Mutations in a minibinder against a DUF4783 domain-containing protein

The target is a DUF4783 domain-containing protein from Bacteroidota.

Target sequence: MKILLSFILTLIFWTSWGGADPQSFAVGKLLTSLKQGQASELASMFDENVDLLIDAEQIDFSEISQTHAEIILKSFFKRWPPQDFQLVHQGANSLSQYYRGLYKTNRGNYAVYILLKRNQDRFLVESIQFRKEK

Starting binder sequence: RRLLRRRLRRRRAARGSEYLDQADLDDIQEAIEEEGYNSMNDDELAEEFWELLMDLLEDLEEEASQ

Backbone model:
Amino acid sequence: MKILLSFILTLIFWTSWGGADPQSFAVGKLLTSLKQGQASELASMFDENVDLLIDAEQIDFSEISQTHAEIILKSFFKRWPPQDFQLVHQGANSLSQYYRGLYKTNRGNYAVYILLKRNQDRFLVESIQFRKEK
Amino acid sequence: RRLLRRRLRRRRAARGSEYLDQADLDDIQEAIEEEGYNSMNDDELAEEFWELLMDLLEDLEEEASQ
């Protein structure tokens, strides 16, 4: 009887969120973390190893640790604080999700490319790239 | 910081690496920990890490320019 009540409350909670789907939730977290320059929130979506590119700074790492990627991004966000982040394109299938957006700063803009791959029951960031525009 | 940059360059040379990878990031972190990293907050760590990383990238650029 207690288990049934717990399931009912869980279902009510989910429906009260306005119909958010898993892809919309992942996009929301990516948008928020990039809009606010929140390296720890963004890195919480990383796989154990991630590819990191920041072309203007000549940063091009393959399969580095999530921890080191977070540290690098923390400094990058501090040095180039985002004024805004706008999603431009997205795509998904059962195995991967792809996002492209515009990272706006007062010192120029970056095209951001994010690839997530499915790992068991979650999608984790495998690659993130900041490519300086213009 | 010059001593750390030279130490990091020496360790990369010992590996024979022509590019930066995870091993170089590990070396940077180890160097910071040896210098008294215990008292640094996350922002200070990230800034020191970034500065050492830029130093290594500058060294790599100089080597490529001959």
């Amino acid at each position: 009887m207690k288990i049934l009540l717990s399931f009912i409350l869980t279902l009510i909670f989910w429906t009260s969120w306005g119909g958010a789907d898993p892809q919309s939730f992942a996009v929301g977290k990516l948008l928020t973390s990039l809009k606010q320059g929140q390296a720890s929130e963004l890195a919480s979506m990383f796989d154990e190893n991630v590819d990191l590119l920041i072309d203007a700074e000549q940063i091009d790492f393959s399969e580095i640790s999530q921890t080191h990627a977070e540290i690098i991004l923390k400094s990058f966000f501090k040095r180039w604080p985002p004024q805004d982040f706008q999603l431009v394109h997205q795509g998904a299938n059962s195995l991967s999700q792809y996002y492209r957006g515009l990272y706006k700063t007062n010192r120029g803009n970056y095209a951001v490319y994010i690839l997530l791959k499915r790992n068991q029951d979650r999608f984790l960031v495998e690659s993130i790239q900041f490519r300086k525009e213009k | 910081r010059r001593l750390l940059r030279r130490r990091l360059r020496r360790r990369r040379a010992a590996r024979g690496s022509e590019y930066l990878d995870q091993a170089d990031l590990d070396d940077i972190q180890e160097a910071i920990e040896e210098e008294g990293y215990n008292s640094m907050n996350d922002d200070e760590l990230a800034e020191e890490f970034w500065e050492l990383l830029m130093d290594l990238l500058e060294d790599l650029e100089e080597e490529a320019s001959q």

All structures and binding outcomes here are computational estimates, and none has been measured.

In the first trial, the complex between the target and the D21T+Q29H variant is predicted to be tighter than that of the starting design. In the binder's second helix, H29 keeps the hydrogen bond Q29 made to target H68 and adds packing against it. Loop position 21 only grazes target F61, before and after. Elsewhere, binder D42 and L45 gain packing on target K74 and I71, respectively, and binder E47 gains a hydrogen bond to target S75. The histidine ring plausibly helps, although neither mutation is tested alone. Both are carried forward.

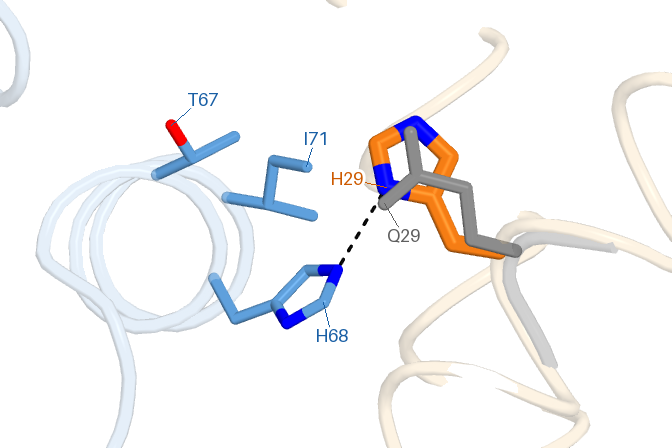
Q29H beside target T67, H68 and I71, with the old side chain gray, the new one orange and target residues blue. Throughout, dashed lines are the polar contacts of just the one model drawn; the discussion ignores those that don't recur across predictions.

E47R+E51R, compared with the best design so far, is predicted to reduce affinity sharply, leaving no reliable bound arrangement. In the binder's third helix, E47 hydrogen-bonds to target S75 and forms a salt bridge with target R79, which binder E51 just reaches. Arginines would probably replace this attraction with repulsion.

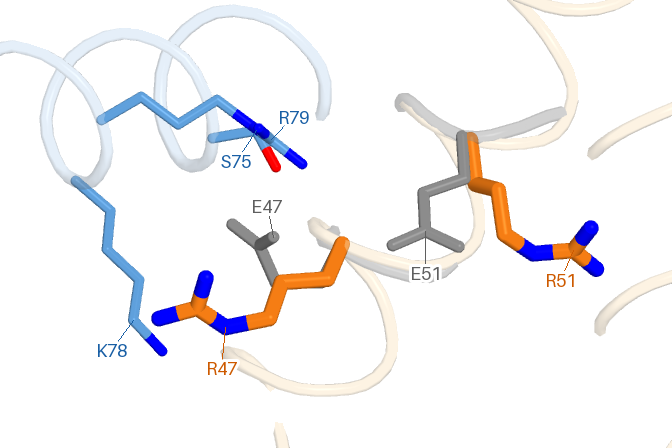
E47R+E51R, overlaid on the earlier pose, with target S75, K78 and R79.

Consider N38G+S65A. Relative to the best design so far, predicted affinity is essentially neither raised nor lowered. Neither binder position, one in a loop and one at the end of the third helix, keeps steady contact with the target before or after mutation. The pair is not retained.

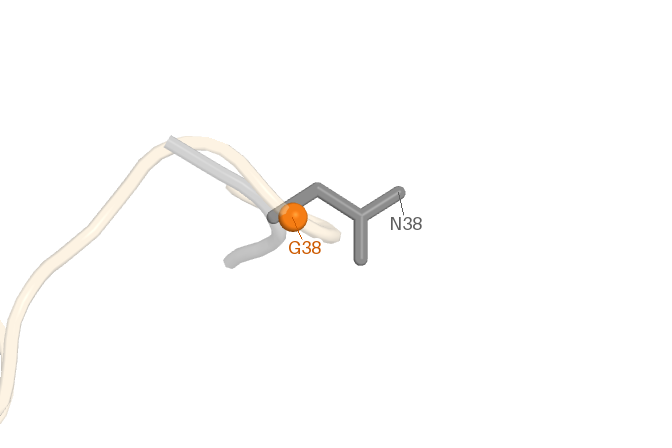
N38G, with no target residue near enough to draw.

The computed outcome of L53Y+E61M against the best design so far is strongly negative for binding, and the variant cannot be placed with confidence. In the third helix, binder L53 packs against target I59, F61 and I72, while binder E61 hydrogen-bonds to target Q58. Tyrosine may fit this hydrophobic patch poorly, and methionine gives up the polar group, but their effects cannot be separated.

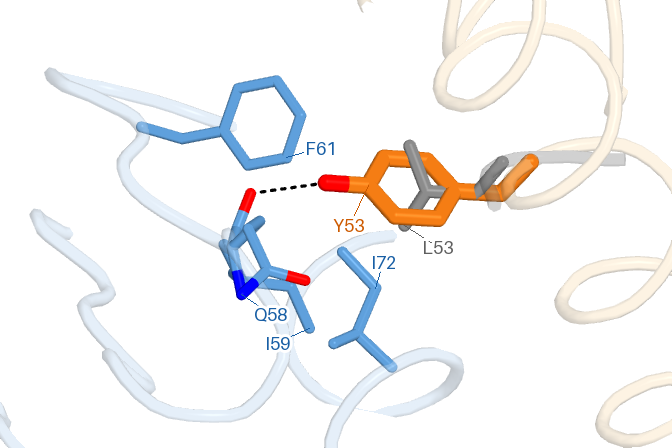
L53Y among target Q58, I59, F61 and I72.

With E47Q installed, the binder is predicted to be far inferior to the best design so far, with no dependable complex. Glutamine is about the size of glutamate and could still hydrogen-bond to target S75, but it cannot form the salt bridge to target R79. This single mutation suggests that the negative charge itself matters.

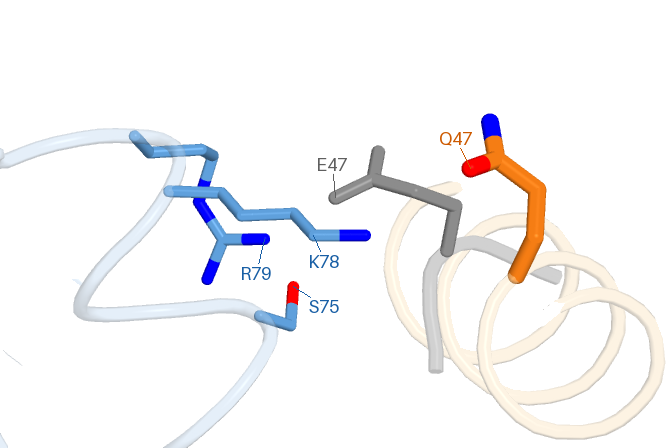
E47Q beside target S75, K78 and R79.

The E47I+L57F variant is modelled as binding much less tightly than the best design so far, and its position on the target is uncertain. Isoleucine offers neither the charge for target R79 nor a side-chain hydrogen bond to target S75. Binder L57, further along the helix, only skims target E57, Q58 and I59. Losing E47 could explain the result, so little is learned about phenylalanine.

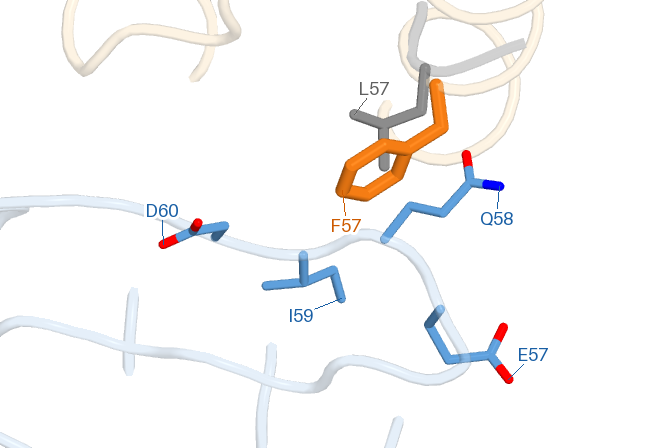
L57F, overlaid on the earlier pose, with target E57, Q58, I59 and D60.

D42N+F49W, compared with the best design so far, is predicted to reduce affinity greatly, without a credible binding geometry. Early in the third helix, binder D42 rests against target K74, and binder F49 lies against H68, I71 and I72 on the target's helix. Asparagine removes a charge near the lysine and tryptophan enlarges a closely packed ring, so either could be responsible.

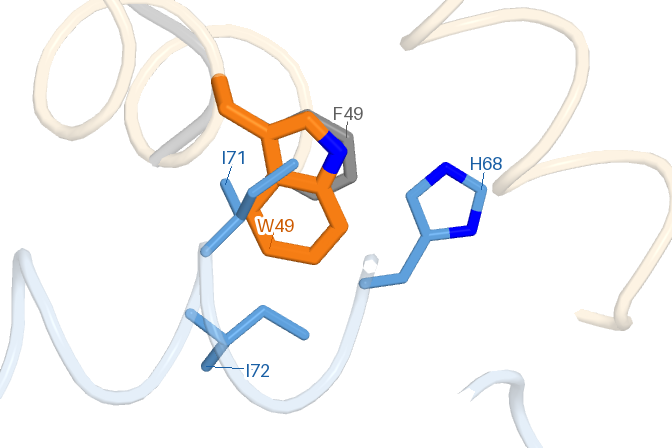
F49W, overlaid on the earlier pose, with target H68, I71 and I72.

Consider W50I. Predicted affinity falls far below that of the best design so far, and no convincing complex forms. Binder W50, in the third helix, spans target E57, I59, I72, S75, F76, R79 and W80. Isoleucine is also hydrophobic, but it probably cannot cover the surface reached by the broad indole ring.

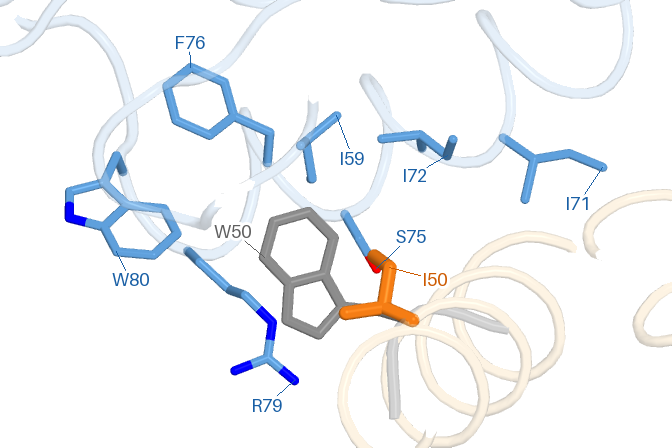
W50I, overlaid on the earlier pose, with target I59, I71, I72, S75, F76, R79 and W80.

For Q22V+L57H, the computed outcome is strongly negative for binding relative to the best design so far. In the second helix, binder Q22 packs on target I64 and hydrogen-bonds to target H68 and the backbone of target S65. Valine keeps only the packing. Binder H57 gains packing and a hydrogen bond to the backbone at target Q58, but binder L53 loses contact with target I59 and I72. The new contacts apparently fail to offset these losses.

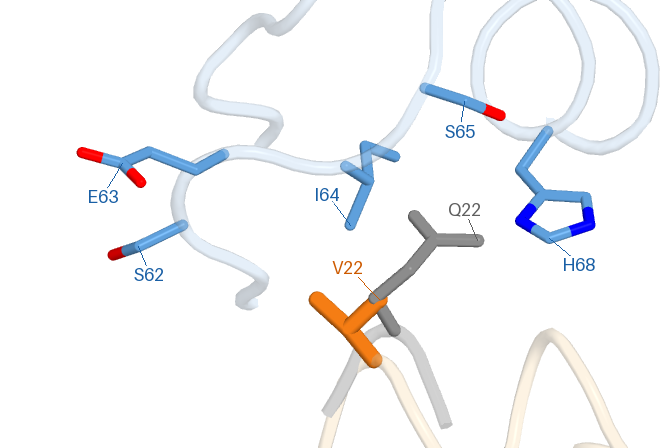
Q22V beside target S62, E63, I64, S65 and H68.

With L20A+L53D installed, the binder is expected to be much weaker than the best design so far, and it has no well-defined placement. Binder L20 reaches from a loop to target F61, and alanine shortens that reach. Aspartate at binder position 53 would press a charge against target I59, F61 and I72. Both changes plausibly weaken the same hydrophobic cluster.

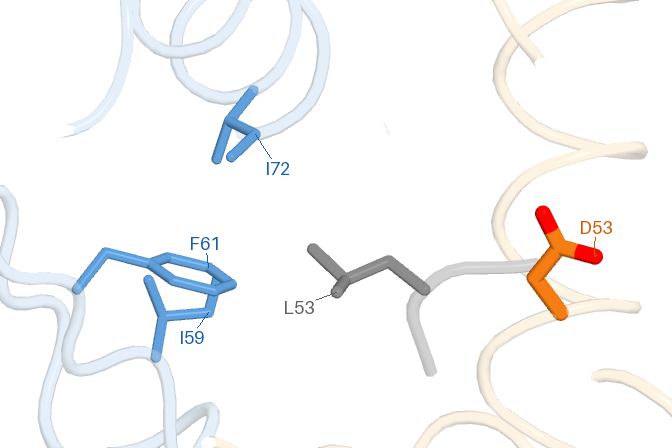
L53D, overlaid on the earlier pose, with target I59, F61 and I72.

The complex with the F49T variant is predicted to be far looser than that of the best design so far, and its geometry is unreliable. Small, polar threonine probably cannot replace the phenyl ring's packing on target H68, I71 and I72. Its branched side chain is also less suited to a helix.

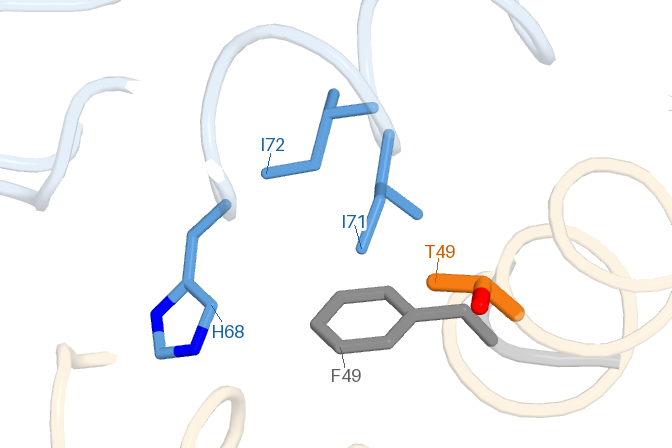
F49T facing target H68, I71 and I72.

D42E, compared with the best design so far, is predicted to roughly preserve affinity. The longer side chain keeps the packing on target K74 and adds a salt bridge to it. The cost of removing water from these charges may cancel their attraction. The mutation is not retained.

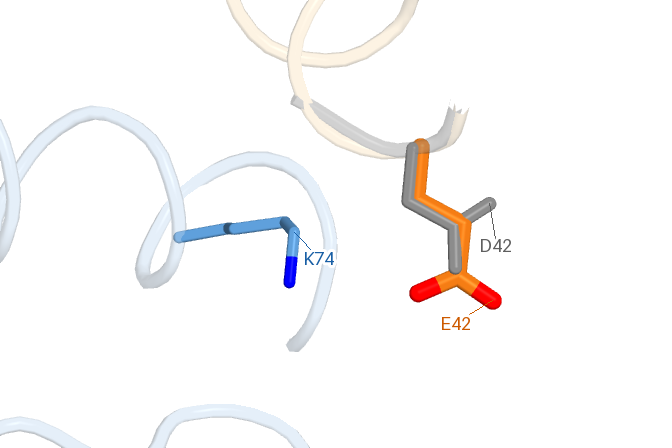
D42E beside target K74.

Consider F49W alone. Predicted affinity is lowered drastically relative to the best design so far, again without a trustworthy complex. Tryptophan therefore suffices to account for the earlier D42N+F49W result. Together with F49T, this suggests that the surface formed by target H68, I71 and I72 needs a ring of about phenylalanine's size.

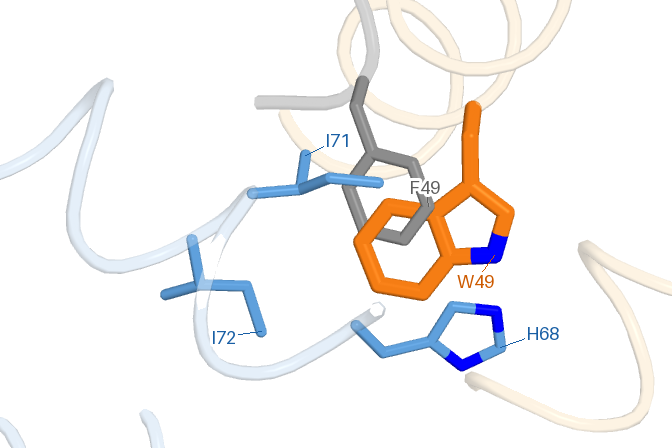
F49W facing target H68, I71 and I72.

The computed outcome of F49H+E51M against the best design so far is heavily negative for binding, with no clear bound position. Histidine keeps a ring at binder position 49, but a smaller, more polar one that probably suits target I71 and I72 poorly. Methionine removes a negative charge near target R79 and may also contribute.

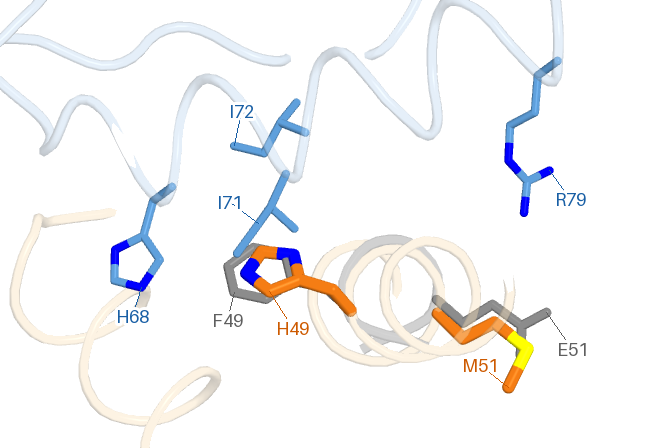
F49H+E51M, overlaid on the earlier pose, with target H68, I71, I72 and R79.

With Q22D+W50Y installed, the binder is predicted to be far inferior to the best design so far and cannot be reliably positioned. Aspartate may be too short for the hydrogen bonds of binder Q22 to target S65 and H68. Tyrosine would cover less of the surface around target F76 and W80 than tryptophan does. Neither effect is isolated.

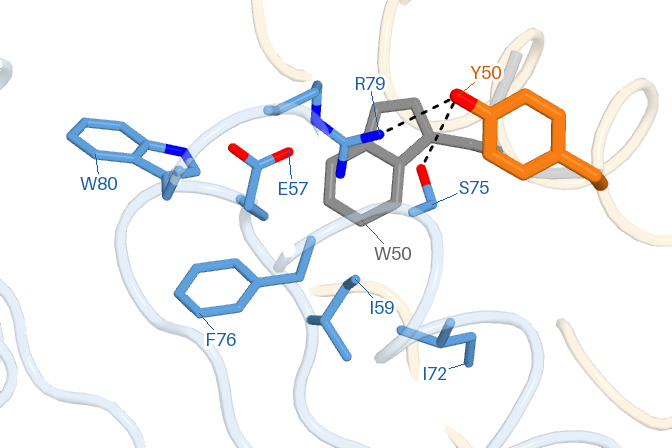
W50Y among target E57, I59, I72, S75, F76, R79 and W80.

The Q22E+H29T variant is predicted to bind less tightly than the best design so far. Binder E22 keeps the glutamine's contacts and adds packing on target S65 and H68, plus another hydrogen bond to that serine. The backbone of binder L25 also gains a hydrogen bond to H68. Binder T29 still hydrogen-bonds to H68 but no longer packs on it, and binder D42 and L45 lose their contacts with target K74 and I71. Lost packing may outweigh the gains, although the charge on E22 could also be costly.

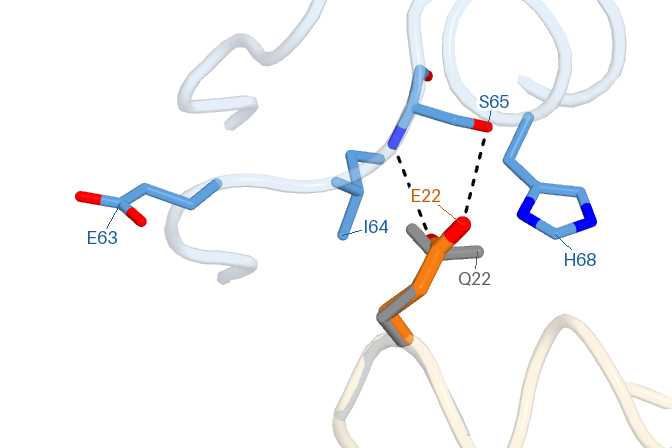
Q22E beside target E63, I64, S65 and H68.

L25V, compared with the best design so far, is predicted to reduce affinity severely, leaving the complex poorly defined. Binder L25 extends from the second helix to target F61, I64 and H68. Valine is shorter and less favorable in helices, so it probably leaves a gap or unsettles this segment.

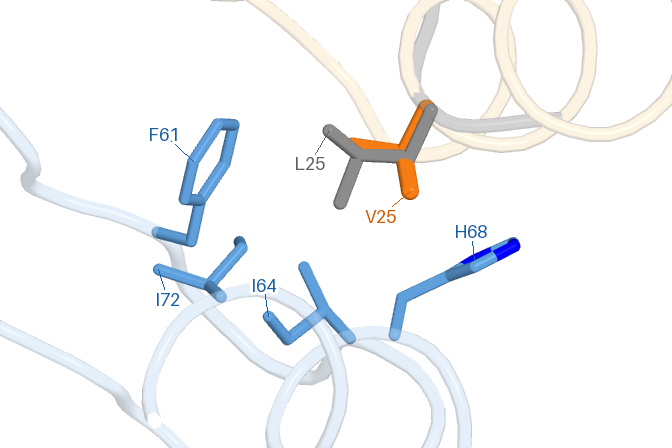
L25V, overlaid on the earlier pose, with target F61, I64, H68 and I72.

Consider Q22Y. Relative to the best design so far, predicted affinity is greatly lowered. Tyrosine makes no lasting target contact, giving up the packing on target I64 and the hydrogen bonds to target S65 and H68. The site appears to suit a slender, flexible amide better than a bulky ring.

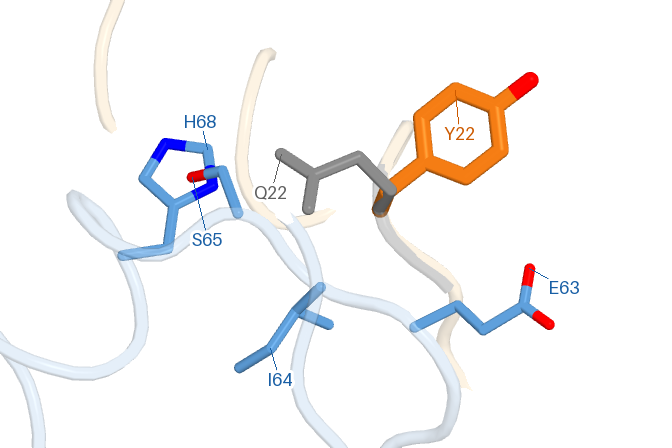
Q22Y with target E63, I64, S65 and H68.

For A13L, the computed outcome against the best design so far is positive for binding, and the mutation is kept. Position 13, in the binder's first helix, has no steady target contact as either residue, and binder D42 loses its packing on target K74. The contacts do not explain the improvement.

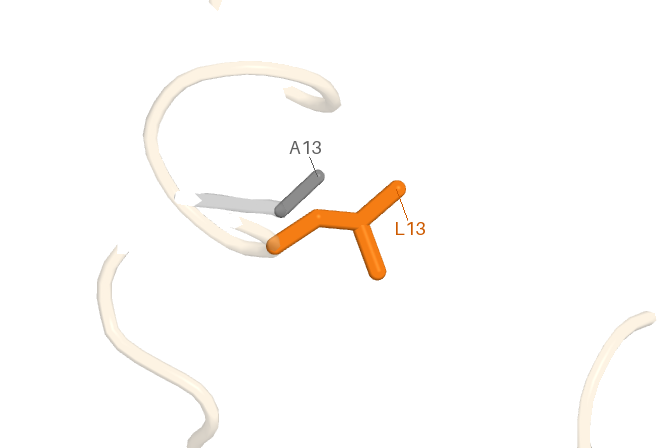
A13L, with no target residue near enough to draw.

The best design overall is A13L+D21T+Q29H, which has a confidently modelled interface and is predicted to bind more tightly than the starting design.

Final binder sequence: RRLLRRRLRRRRLARGSEYLTQADLDDIHEAIEEEGYNSMNDDELAEEFWELLMDLLEDLEEEASQ

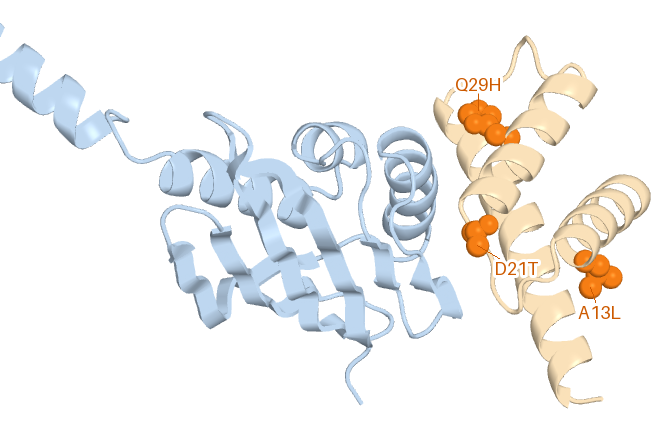
The final complex, with the target pale blue, the binder pale orange and side chains that differ from the start as orange spheres.

The predictions favor a closely fitted hydrophobic center: binder W50 across the surface around target F76 and W80, F49 against target H68, I71 and I72, and L25 against target F61, I64 and H68. Binder L20, L45, L53 and M54 extend this packing, though none is tested alone. Around it, the models favor a negative charge at binder position 47 for target R79 and glutamine at 22 for target S65 and H68, with more tentative support for histidine at 29. In the final model, binder D43 and E51 also form salt bridges with target K74 and R79, respectively. The predictions argue against shrinking binder W50 or L25, resizing F49, removing the charge of E47 or placing a bulky ring at 22, and they show that an added salt bridge or hydrogen bond need not improve a design.